Biochemist: The target is a VCBS repeat-containing protein from Pseudoalteromonas rubra.

Target sequence: MHAADFYQNGVAQLLLPTTELYSTSLAVMDIKTETVSYQLNIDSDATLKRVTGADANGDNIPDAIYSTSRGVEFVDVYNESLIASYNTSSYNLSDFSAHYDESLNLAVAEDTLKLLKSNGNNFEQLSFVDQSCNRIAFFNYDQDPEQELLCLQVSEHYYQVHTATIYIYEIVNNVLQQVHQRSLNMQVKDIVVSPTRTTSQELILVTQNGNSHWDSEVSSRIFYTDSKGNPLWASPALPGVVSDNAIKARQDSKGKLNLLLSTSAAMYQIH

Starting minibinder: MISAFRARDGPDLALNRFIADVVFPQYGEGFTQEDFDRMADAYRAVRPDGGLLTADEHRRFLRLALGDDFRR

Structural biologist: All the structures and binding effects discussed here are predicted by computation rather than measured.

Biochemist: The first mutant changes binder Arg17 to Val and His58 to Leu. Arg17, in helix 1, hydrogen-bonds to the target backbone at Asp244 and Asn245; His58, in helix 3, rests against target Leu16 and Met29. How would engagement change?

Structural biologist: It is predicted to weaken, so the starting design remains the baseline. Val17 has no lasting contact, while Leu58 keeps both partners and adds target Leu14. Losing either polar side chain could be responsible.

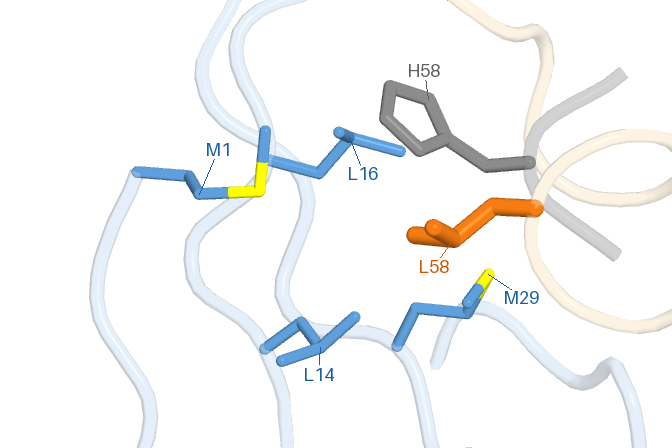
Binder His58 to Leu, with the old side chain gray, the new one orange, and target Met1, Leu14, Leu16 and Met29 blue. Only one of the repeated predictions is pictured each time, with dashes for its possible hydrogen bonds; the description keeps to bonds found in a majority of the models.

Biochemist: Is the binder improved by Phe5 to Trp with Leu52 to Phe? Phe5, in its strand, pairs backbones with target Met267 and lies against it; loop residue Leu52 grazes target Thr19.

Structural biologist: It appears not; predicted binding is similar, and the baseline stays. Trp5 preserves the pairing and also reaches target Gln269, while Phe52 finds no steady partner. Position 5 seems to tolerate a larger aromatic ring.

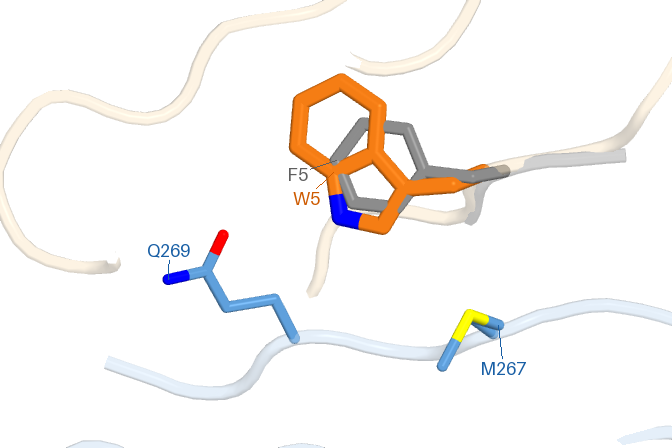
Binder Phe5 to Trp, beside target Met267 and Gln269.

Biochemist: Classify the effect of Leu13 to Arg with Leu52 to Arg. Leu13, in helix 1, only brushes target Ser243, as Leu52 does target Thr19.

Structural biologist: Predicted binding increases, making this the baseline. Arg13 has no stable contact and Arg52 just reaches target Pro17, so the contacts don't explain the gain. Charged side chains may suit these lightly engaged positions better than leucines.

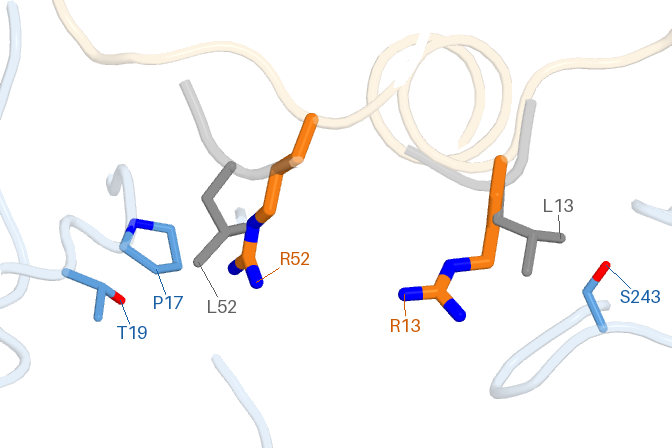
Binder Leu13 to Arg and Leu52 to Arg, with target Pro17, Thr19 and Ser243.

Biochemist: How would Tyr27 to Phe change engagement? This binder loop residue hydrogen-bonds through its backbone to target Arg250.

Structural biologist: Modelled engagement is about the same, and the mutation isn't kept. Phe27 makes no persistent contact, suggesting that neither that bond nor the hydroxyl contributes much in this baseline.

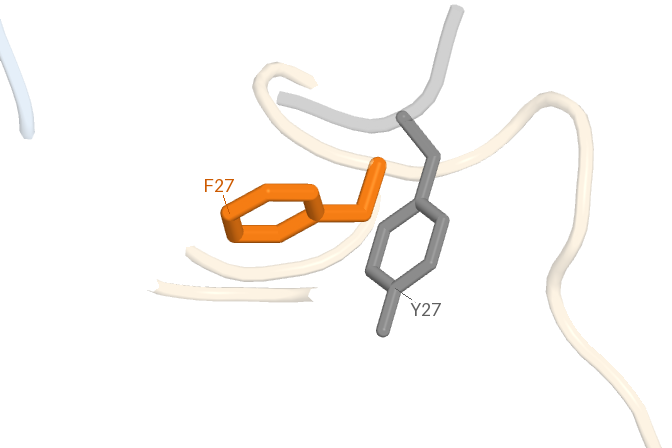
Binder Tyr27 to Phe, with no target residue close enough to be drawn.

Biochemist: Does Glu29 to Lys with Leu62 to Phe improve the binder? Loop residue Glu29 hydrogen-bonds to target Ser253; Leu62, in helix 3, skims target Met29, Ile31 and Glu34.

Structural biologist: It appears not; predicted binding worsens, so both are dropped. Lys29 loses the hydrogen bond and merely approaches target Arg250. Phe62 meets target Leu14 and Ile31, while binder Phe5 loses its packing against target Met267. Either the charge reversal or the added bulk could be at fault.

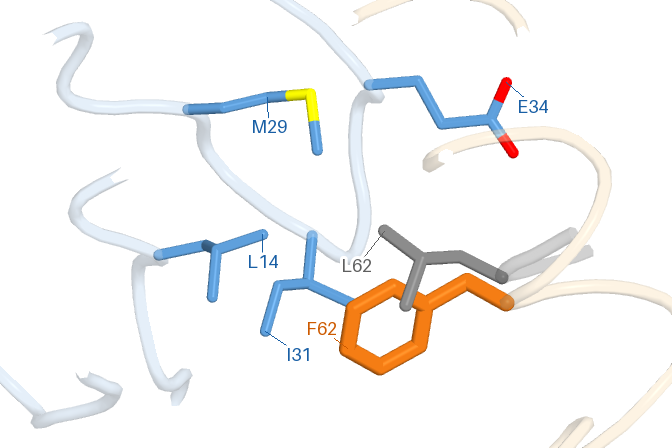
Binder Leu62 to Phe, among target Leu14, Met29, Ile31 and Glu34.

Biochemist: How would you classify Phe24 to Ala? This helix 1 ring lies across target Lys248, Ala249, Arg250, Asn258, Leu259 and Leu260.

Structural biologist: Computed binding increases, and this becomes the baseline. Ala24 still touches target Lys248, and its backbone hydrogen-bonds to target Arg250. Some contacts elsewhere disappear, but binder Arg13 reaches target Ser264, and binder Asn16 bonds to the backbone of target Thr263. Despite its many contacts, the ring may have kept the helix from seating comfortably.

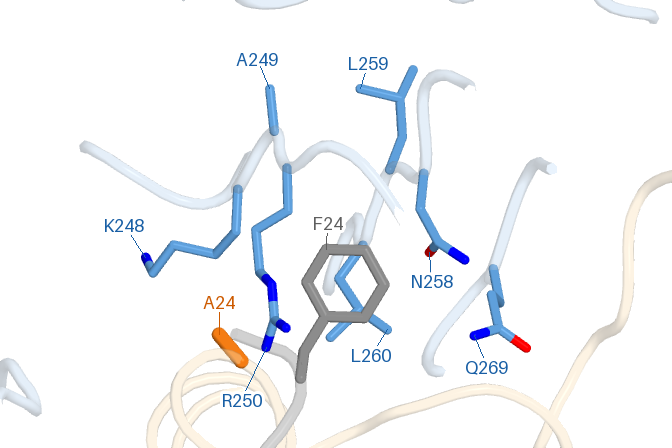
Binder Phe24 to Ala, facing target Lys248, Arg250, Asn258 and Leu260.

Biochemist: What would Asp12 to Gln with His58 to Arg do to engagement? Asp12, in a loop, grazes target Ser264, and His58 contacts target Leu16.

Structural biologist: It weakens greatly in the prediction, so the baseline stands. Gln12 lies against target Ser264, Ala265 and Ala266, and Arg58 retains target Leu16, but the binder shifts and its Ala20 and Ala24 lose packing. Both mutants replacing His58 fare worse, hinting that histidine suits this spot, though neither isolates it.

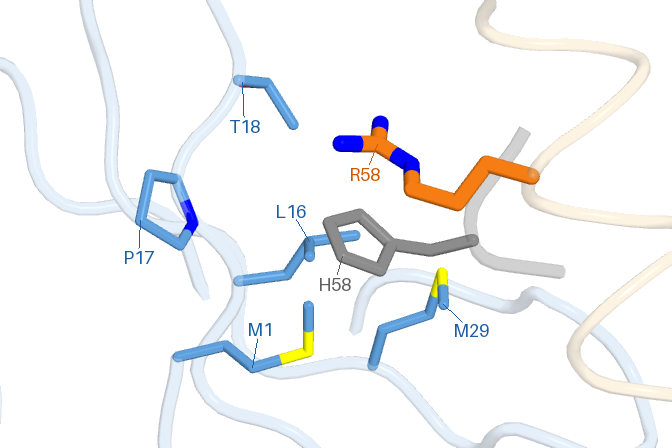
Binder His58 to Arg, near target Met1, Leu16, Pro17, Thr18 and Met29.

Biochemist: Is the binder improved by Tyr27 to Phe with Pro48 to Arg? Tyr27 now touches target Arg250, Asn258 and Leu260, hydrogen-bonding to the first two. Loop residue Pro48 has no steady target partner.

Structural biologist: It appears so; predicted binding improves, and both join the baseline. Phe27 keeps its backbone bond to target Arg250 and settles against target Leu260 and Gln269, while Arg48 makes no lasting contact. Phe27 alone was neutral earlier, so Arg48 might help indirectly, but the surroundings of position 27 have changed and the credit is uncertain.

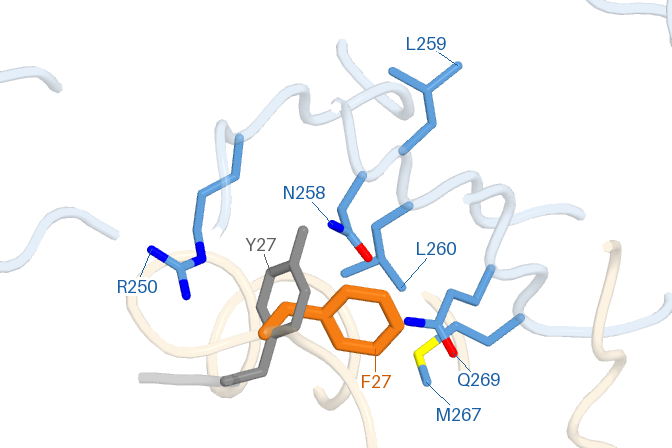
Binder Tyr27 to Phe, with target Arg250, Asn258, Leu260 and Gln269.

Biochemist: Classify Phe5 to Glu with Phe70 to Tyr. Phe5 pairs with and leans on target Met267; Phe70, in helix 3, has no stable target contact.

Structural biologist: Predicted binding decreases sharply, and neither is kept. No reliable bound arrangement emerges, so new contacts can't be assigned. Putting a charge against the target's nonpolar Met267 probably disrupts the strand pairing, although Tyr70 could contribute.

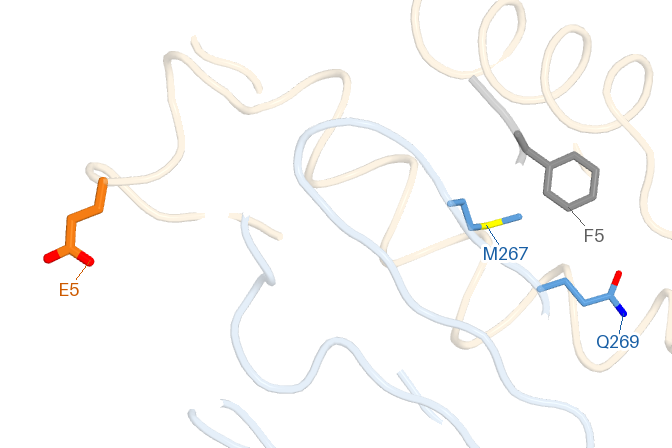
Binder Phe5 to Glu, laid onto the earlier design's pose beside target Met267 and Gln269.

Biochemist: How would Arg17 to Tyr with Asp21 to Gln, both in helix 1, affect engagement? Arg17 bonds to the backbone of target Asp244 and sits near the like-charged target Lys248, which forms a salt bridge with binder Asp21.

Structural biologist: Expected engagement hardly changes, and the baseline stays. Tyr17 rests on target Ser243 and Ala246, and Gln21 on target Met1. New packing and reduced repulsion may offset the lost polar bonds.

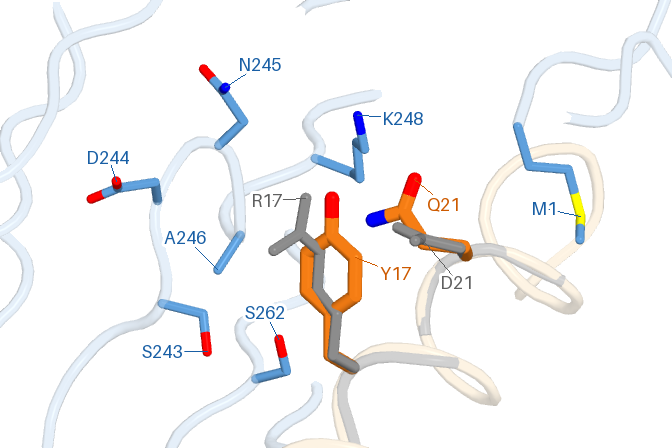
Binder Arg17 to Tyr and Asp21 to Gln, with target Met1, Ser243, Asp244, Ala246 and Lys248.

Biochemist: Does Pro25 to Ala improve the binder? This helix 1 proline sits against target Ala3.

Structural biologist: The prediction says so, and this becomes the baseline. Ala25 contacts target Met1. Binder Phe27 loses its packing, but binder Val23 gains a backbone bond to target Arg250, and binder Gln26 meets target Leu14 and Ile31. Removing proline restores a backbone NH and may let the helix settle more favorably.

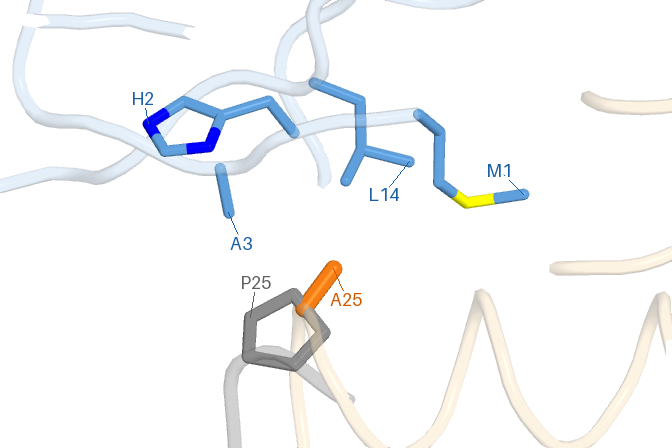
Binder Pro25 to Ala, beside target Met1, His2, Ala3 and Leu14.

Biochemist: How do you classify Arg13 to Asn? Arg13 now lies against target Val241 and Ser264.

Structural biologist: Predicted binding is essentially unchanged, so Arg13 stays. Asn13 keeps target Ser264 and hydrogen-bonds to target Ser243, while binder Arg17 loses its bond to target Asp244. Position 13 apparently doesn't need a positive charge.

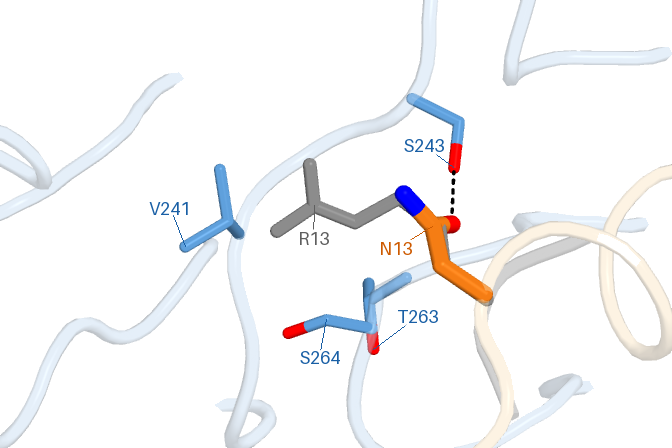
Binder Arg13 to Asn, near target Val241, Ser243, Thr263 and Ser264.

Biochemist: How would Arg17 to Leu with Phe70 to Arg change engagement? Arg17 bonds to the backbone of target Asp244; Phe70 still lacks a steady partner.

Structural biologist: Modelled engagement stays about level, and neither is adopted. Leu17 touches target Ser243, Ala246 and Ser262, its backbone bonding to the last, while Arg70 remains unengaged. Packing again seems able to replace the arginine's hydrogen bond.

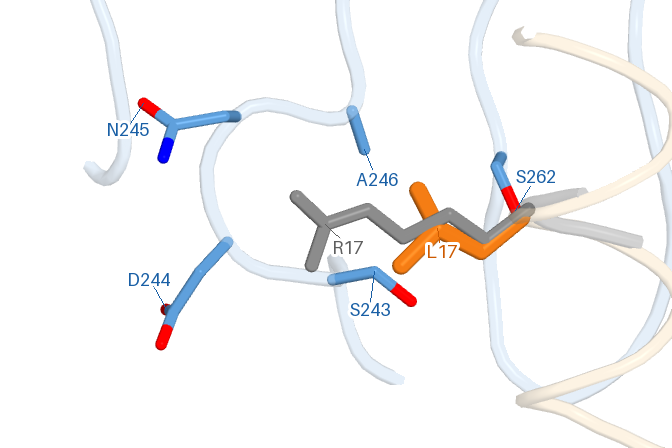
Binder Arg17 to Leu, with target Ser243, Asp244, Ala246 and Ser262.

Biochemist: Is the binder improved by Ala25 to Leu with Thr54 to Ile? Ala25 contacts target Met1, and loop residue Thr54 brushes target Thr18 and Thr19.

Structural biologist: It appears not; predicted binding is far worse, and the baseline holds. Leu25 reaches target Met1 and His2, and Ile54 grazes target Thr19. Binder Val23 loses its bond to target Arg250, and binder Gln26 leaves target Leu14. Leucine's bulk may undo the seating that alanine allows, though Ile54 can't be excluded.

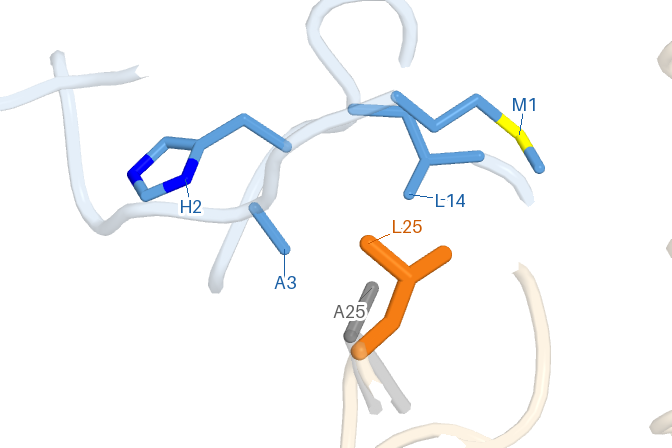
Binder Ala25 to Leu, beside target Met1, His2, Ala3 and Leu14.

Biochemist: Which design is best overall?

Structural biologist: The one combining Leu13 to Arg, Phe24 to Ala, Pro25 to Ala, Tyr27 to Phe, Pro48 to Arg and Leu52 to Arg. Its predicted binding is far better than the starting design's, and its interface is modelled with confidence.

Final sequence: MISAFRARDGPDRALNRFIADVVAAQFGEGFTQEDFDRMADAYRAVRRDGGRLTADEHRRFLRLALGDDFRR

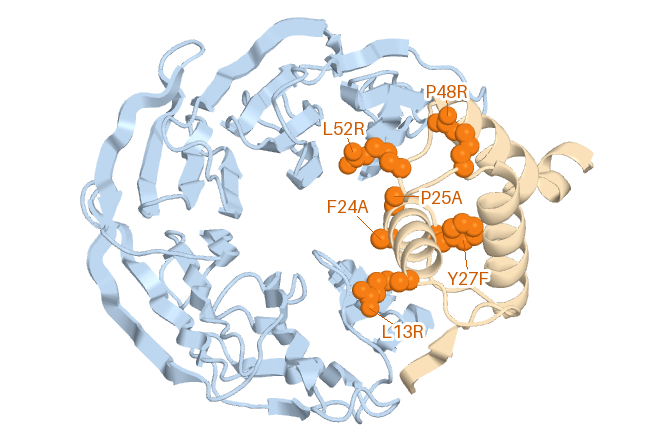
The final complex, with the target pale blue, the binder pale orange and side chains that differ from the start as orange spheres.

Biochemist: What does this target want from a binder?

Structural biologist: The predictions favor a binder strand whose Met1, Ser3 and Phe5 pair with target His271, Gln269 and Met267, with an aromatic residue at position 5. Nonpolar binder residues Ile19, Ala20, Val23, Phe31 and Phe36 also gather around target Met267.

The clearest gains come from small alanines at binder positions 24 and 25. Position 13 accepts Arg or Asn, and position 17 appears to tolerate Tyr or Leu.

The favored design also places binder Asp21 and Arg63 in salt bridges with target Lys248 and Glu34, respectively. Its Glu29 bonds to target Ser253, its His58 meets target Met1 and Leu16, and its Arg52 lies along target Pro17 to Thr19.

The predictions disfavor Phe24 and Pro25 in the binder. Less certainly, because the mutations come in pairs, they argue against Glu5, Leu25, Lys29 with Phe62, and replacing His58.